# Editing a nanobody against a halobacterial DNA methyltransferase

The starting design was a 116-residue nanobody set against a DNA methyltransferase from Halobacteria, possibly a single domain of the enzyme. All structures and binding outcomes were computational estimates, and none was measured. Numbering is sequential along each chain and follows no antibody scheme.

Target: MQTHLSLAYDYRTPTPPDLDDDIRTPHALVETFLREYTDPGDTVFDPFAGYGTTLRVAERLDRTPYGLEYETDRVEYITEHVDAPANVRQGDVREFDGDWLPPIDCCFTSPPFMVRADHRNPFRNYTGESSYDQYLDDVEAAFGRVASVLAPGGHAVVDIVNMKYERRVTPLAWDVADRVGNVLDFEGEVVVAWESVAGDGPLDADRDASVADPTGGVYGYGYDHSYCLVFRNPEN

Starting design: QVQLVESGGGLVQPGGRLRLSCAASGFLFAFFNMQWYRQSPGTERELVAAISAGGGKTDYGDSVKGRFTISRDNAKTTVYLEMNSLKPEDTATYYCSAFFYQGDYWGRGTQVTVSS

A model of the two together, with the target as the first chain:
Amino acid sequence: MQTHLSLAYDYRTPTPPDLDDDIRTPHALVETFLREYTDPGDTVFDPFAGYGTTLRVAERLDRTPYGLEYETDRVEYITEHVDAPANVRQGDVREFDGDWLPPIDCCFTSPPFMVRADHRNPFRNYTGESSYDQYLDDVEAAFGRVASVLAPGGHAVVDIVNMKYERRVTPLAWDVADRVGNVLDFEGEVVVAWESVAGDGPLDADRDASVADPTGGVYGYGYDHSYCLVFRNPEN
Amino acid sequence: QVQLVESGGGLVQPGGRLRLSCAASGFLFAFFNMQWYRQSPGTERELVAAISAGGGKTDYGDSVKGRFTISRDNAKTTVYLEMNSLKPEDTATYYCSAFFYQGDYWGRGTQVTVSS
């Protein structure tokens, strides 16, 4: 695996929900890592399945996907759009029962984000009675559960980003790497640069993120890049 | 839970005006560029307008430039589309969207019909 990837995006051409061959943004990212860390027939798990992008890409690549999603309406969406709806369940990643899962060869996921100054912890339904440190404890607990279902030598790939809010930085990618490194072996990061395709629009012209400008960058996080953190479950 | 809820659509005569709203919840709204797209039956979705996370940069589809204005209120987690000088060609379902790594989040849409 290269330690740097460039992927394209274009806000002017929306990604249809059901594109098999159009791998613009998260499909291309997921596909790149699934091809590196899995073979056809391998098991793939997304503990933060969202709308099921990882699961659908895994099916397209002839992998067997499994998914966990907390929001029931998102689970309903996923089960309408995947070939194996019985492999998707509602649940909390910090405490789910893994008995329904085979040994997982690869986890690919993007956990919910929190800024340091925000007291709304996504693991606590954004209630605002929490802290960034408690959010990081919840991240560690979640990936401790993921570690328990990974096959020996299996991988977990965490798609994550550092975030600028006003003039303050939440180094989320570094803090998550540190906490998940307590429960899985951290192998390293891959920097993912996000490039606008044929970009001459006003938002494209302001693509260069600035250290001082929190509104710069392709995704509005104040960066032109994100990270994929690669972890391994040790061999027995 | 991420939600995007559009409102403000309806029936309006040519030359009229409407203001669409999109209420957002369940994500760090101030960190995301927001978009309005539209789709008529039998067509692909097309960009109407986009606005940067901080609100300082905007972009528009060629057919609406000069007639539509996108804006946002990060304190209310809401994005707006002010639509002026409406034409029958503007008849479509209008969608609010935010781009994420795992895929786009989309609202259910609000119908705009421009007819005499």

The binder's CDR1 lay against target F113, V115, M163, Y165 and Y221, while CDR3 reached target Y51, T53, S110, D159 and Y219. CDR2 and the nearby framework covered target Y11, R12 and P14. Each mutant was built on the best design so far, called the current lead, and compared with it.

## CDR2 and CDR3

With A50V and D59T in CDR2, the predicted interface was worse than that of the current lead. Binder A50 and D59 had both rested on target Y11, and D59 had also hydrogen-bonded to it and formed a salt bridge with target R12. Threonine cannot supply that charge, but the mutant could not be placed reliably, so the cause remained uncertain.

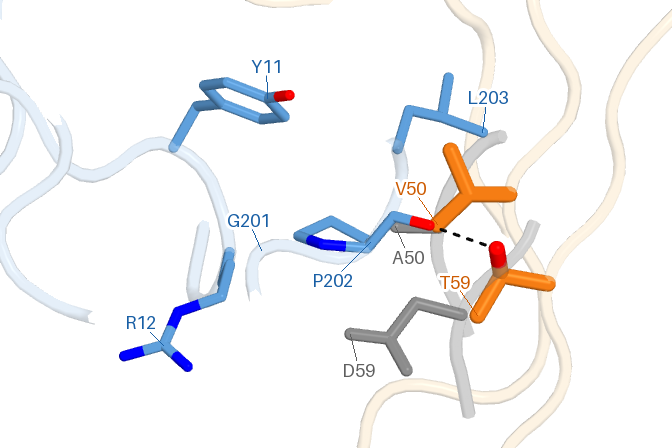
D59T and A50V near target Y11, R12 and P202, with old side chains gray, new ones orange and target residues blue. In every panel, a dashed line is a polar contact in that particular model; the description keeps to bonds found in a majority of the models.

The mutant with G54Q in CDR2 and F99L in CDR3 was expected to bind about as avidly as the current lead. Binder G54 had made no steady contact, and F99 had leaned on target Y219. The new pose was too uncertain to interpret, and the starting design was kept.

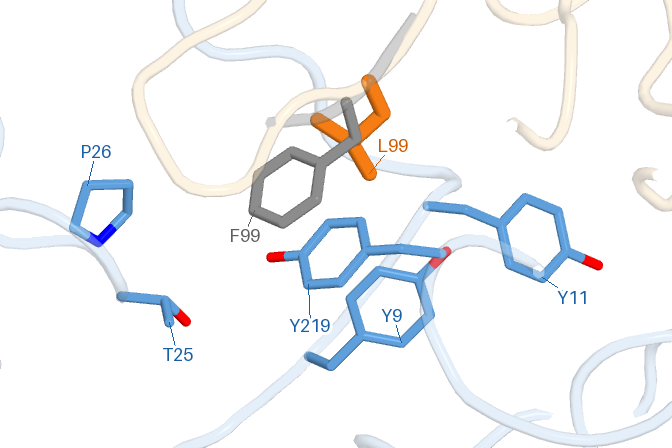
F99L near target Y9, Y11 and Y219.

Y101N, G103V and Y105R, all in CDR3, brought essentially no change in predicted binding. The binder gave up aromatic packing on target F113, V161 and Y219 at position 101, and on target Y51 at 105. In a shifted pose, however, its V103 met target P26, and its Q102 exchanged target T53 and S110 for D159 and W194. These gains may have offset the losses, and the edits were not kept.

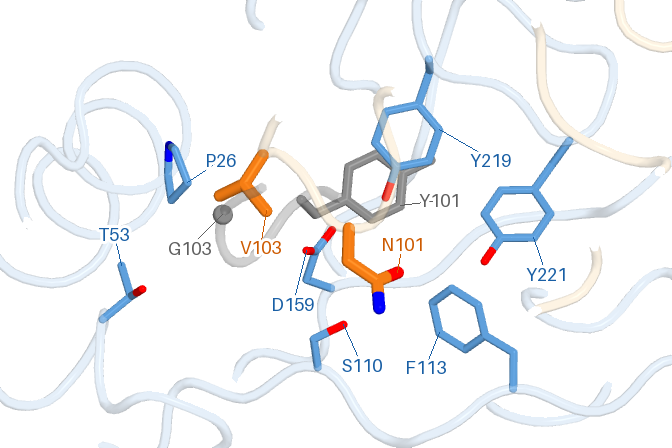
Y101N and G103V near target P26, F113 and Y219.

## CDR1 and contacts across the three loops

Introduced together, G26D in CDR1, D59W in CDR2 and D104A in CDR3 greatly improved predicted affinity. Binder G26 had offered target Y126 a backbone hydrogen bond, whereas D26 lay against both Y126 and the oppositely charged R120, despite the like charge of target D118 nearby. Binder W59 gave up target Y11 and R12 but kept P202, whose ring suits an aromatic partner. Position 104 only grazed the target before and after. The pose shifted, and the binder's first three residues gained hydrogen bonds to target N125 and Y126. This mutant became the current lead.

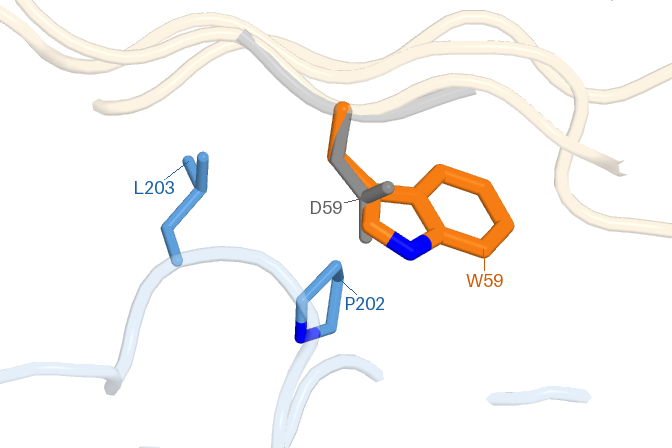
D59W beside target P202 and L203, with the old binder laid onto the new pose.

In predicted binding, the CDR1 mutant F27R/F31L was severely impaired. Binder F27 had packed against target V115 and Y165, while R27 lost V115 and brought a positive charge close to target R120. Binder L31 kept target Y165 and Y221 but lost M163, K164 and G220. Repulsion and reduced coverage may both have contributed.

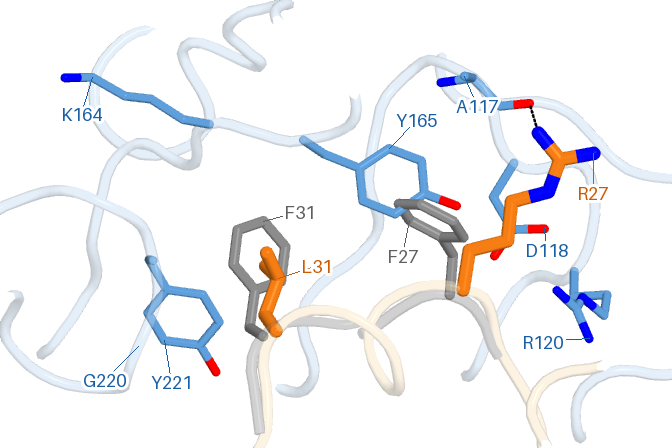
F31L and F27R near target D118, R120, Y165 and Y221.

With the reversions D26G and W59D, the modelled interface was far worse than that of the current lead. No dependable pose emerged to show what became of the contacts with target R120, Y126 and P202. Because this mutant differed from the start only by D104A, that edit alone could not account for the earlier gain, which apparently required D26, W59 or both.

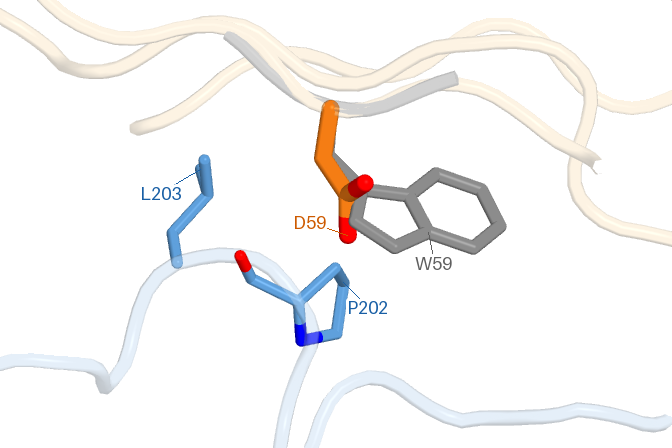
W59D beside target P202 and L203, with the mutant laid onto the earlier design's pose.

The mutant with F100A, Y101K and Q102A in CDR3 was expected to bind less avidly than the current lead. Binder A100 only brushed target Y221, where phenylalanine had packed. Binder K101 kept target Y9 and Y219 but lost V161 and Y221, and A102 lost a hydrogen bond to target S110 and contact with F113. Trimming three adjacent side chains probably cost more than new framework contacts returned.

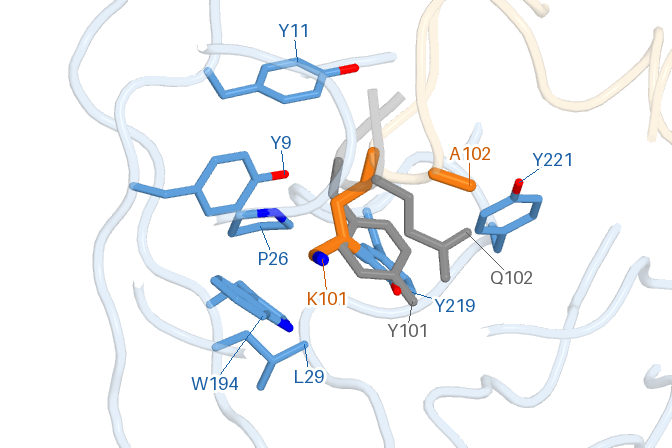
Y101K and Q102A near target Y9, W194, Y219 and Y221.

F27M in CDR1 and G54D in CDR2 left predicted binding about the same and were not kept. Binder M27 lost packing on target V115 and Y165 but settled against D118, preserving the backbone hydrogen bond to it. Position 54 remained free of steady contacts. An aromatic ring at 27 therefore seemed dispensable.

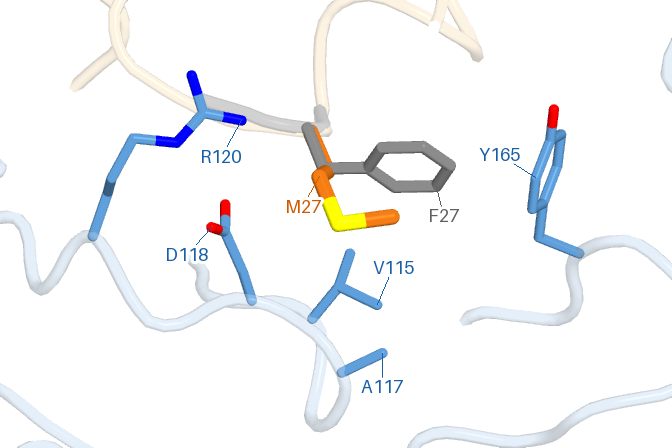
F27M near target V115, D118 and Y165.

A30T and F32Y in CDR1, with F100L in CDR3, severely compromised predicted affinity. Binder A30 had rested on target Y165, and both phenylalanines on target Y221. Adding hydroxyl groups and removing a ring may have disturbed this aromatic patch, but the pose was too uncertain to confirm it.

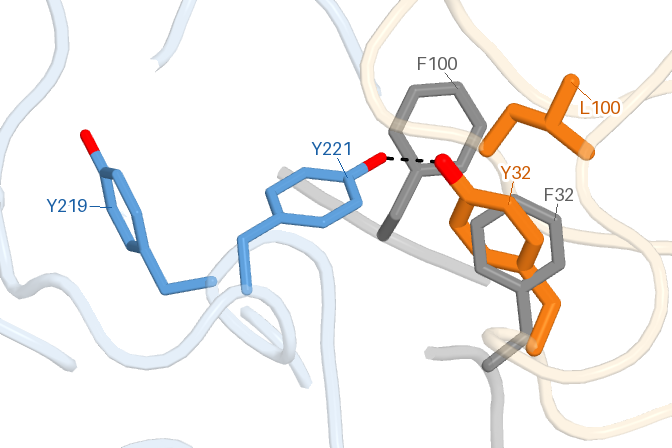
F32Y and F100L near target Y219 and Y221.

Predicted binding improved in the mutant carrying A30V in CDR1 and Y101K and G103E in CDR3. Binder V30 kept target Y165 with a larger nonpolar side chain. Binder K101 traded tyrosine's packing for a hydrogen bond to target S110 and contact with F113. Binder E103 hydrogen-bonded to target T53, where glycine had offered no side chain, and Q102 moved onto target Y9 and W194. Y101K had also appeared in a weaker mutant, so its value may depend on its neighbors. All three edits entered the current lead.

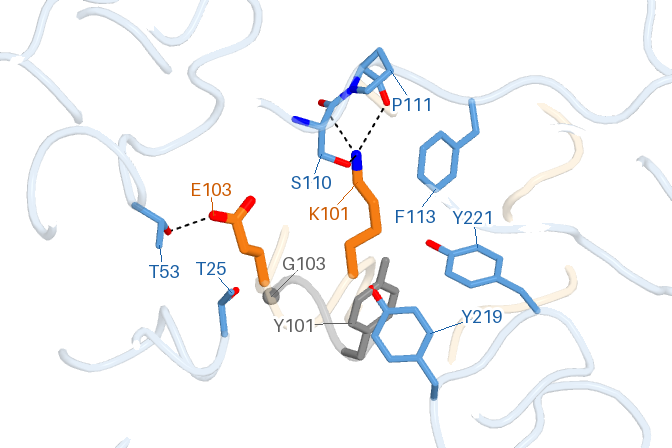
Y101K and G103E near target T53, S110 and F113.

With F27W in CDR1 and F99A and E103M in CDR3, the predicted interface was far worse than that of the current lead. Binder W27 kept the old contacts and added target A117, giving no obvious reason for the drop. The likelier costs lay in CDR3, where A99 lost target T13, M103 lost the hydrogen bond to target T53, and Q102 left target Y9 and W194.

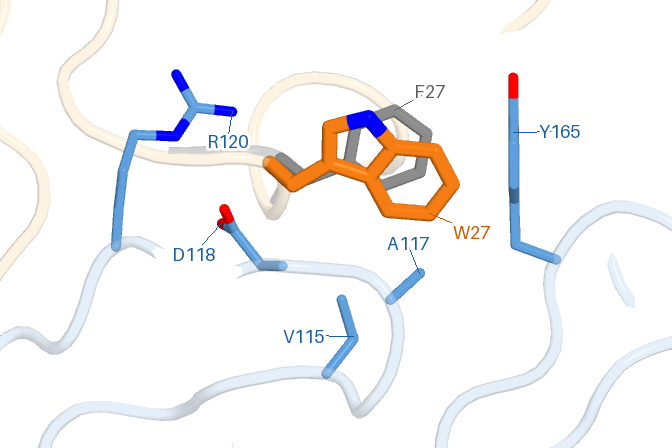
F27W near target V115, A117, D118 and Y165.

The mutant with L28T in CDR1 and I51W in CDR2 was expected to bind more avidly than the current lead, and it replaced that design. The smaller binder T28 kept target F113 and exchanged M163 for M114. Binder I51 had grazed target L203, and W51 made no steady contact. The benefit may have been indirect, since the pose shifted, binder F31 gained target V115, and framework N74 hydrogen-bonded to target Y165.

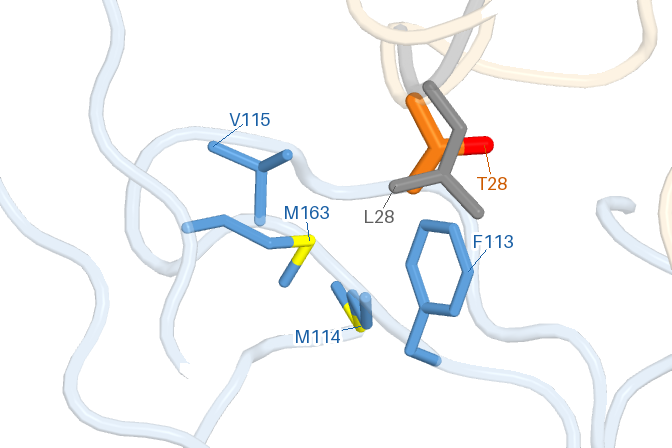
L28T near target F113, M114 and M163.

F31L and F32W in CDR1, with Q102L in CDR3, yielded a much poorer predicted binder. Binder L31 again lost target K164 and G220, this time along with V115. Binder W32 moved from target F113 to Y221, and the pose shifted, separating D26 from target R120 and F27 from target Y165. Broader packing by binder L102 around target W194 apparently could not compensate for the disturbed CDR1.

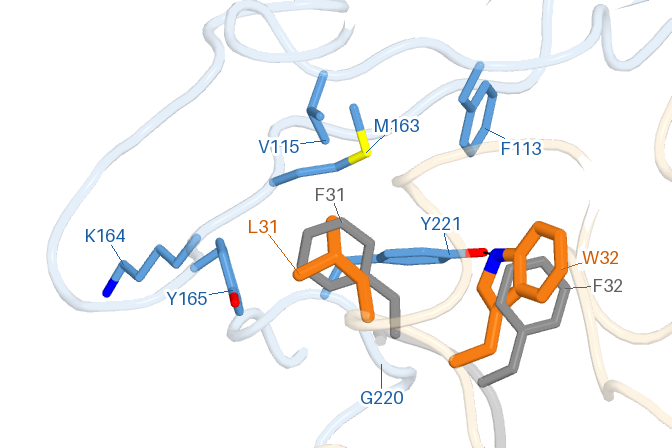
F31L and F32W near target F113, V115, Y165 and Y221.

F32M in CDR1, G56D in CDR2 and Q102A in CDR3 sharply reduced predicted affinity. Binder M32 lost target F113 and found no steady partner, while A102 still touched target W194. Binder D56 formed a salt bridge with target K164, where glycine had made no steady contact, but did so in a different pose. The loss may have reflected this rearrangement more than any single contact.

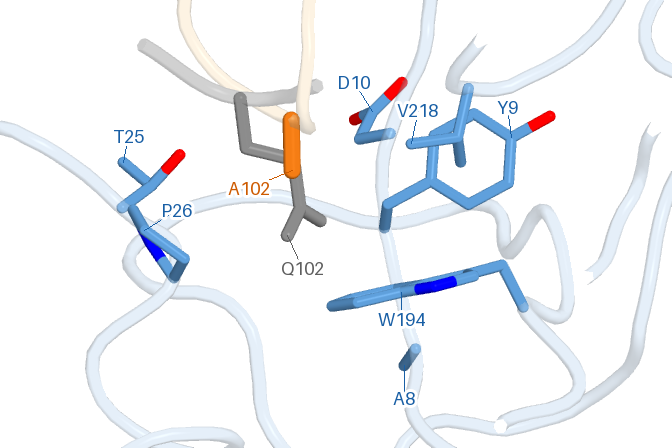
Q102A near target Y9, P26 and W194.

## The whole interface

The best design was the lead that gained L28T and I51W. It also carried G26D, A30V, D59W, Y101K, G103E and D104A, and its predicted binding was far better than at the start, with a confidently modelled interface.

Final design: QVQLVESGGGLVQPGGRLRLSCAASDFTFVFFNMQWYRQSPGTERELVAAWSAGGGKTWYGDSVKGRFTISRDNAKTTVYLEMNSLKPEDTATYYCSAFFKQEAYWGRGTQVTVSS

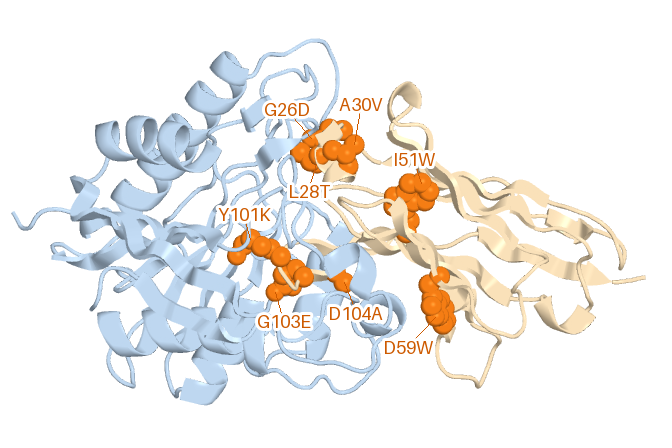
The final complex, with the target pale blue, the binder pale orange and side chains that differ from the start as orange spheres.

The predictions favored an aromatic core, with binder F31 spanning target V115, M163, Y165 and Y221, F32 on target F113, and F100 on target F113, V161 and Y221. Around it they favored an acidic residue at binder 26 beside target R120, phenylalanine or methionine at 27, compact side chains at 28 and 30, and tryptophan at 59 on target P202. The binder's N-terminus added hydrogen bonds to target N125 and Y126. In CDR3 they favored long polar side chains, with K101 forming a salt bridge to target D159 in the final model, Q102 resting on target W194, and E103 hydrogen-bonding to target T53.

The predictions disfavored mutants that replaced binder F31, F32, F100 or Q102, placed a positive charge at 27, or reverted 26 and 59 together. Because every mutant combined edits, these preferences remain inferences about individual positions.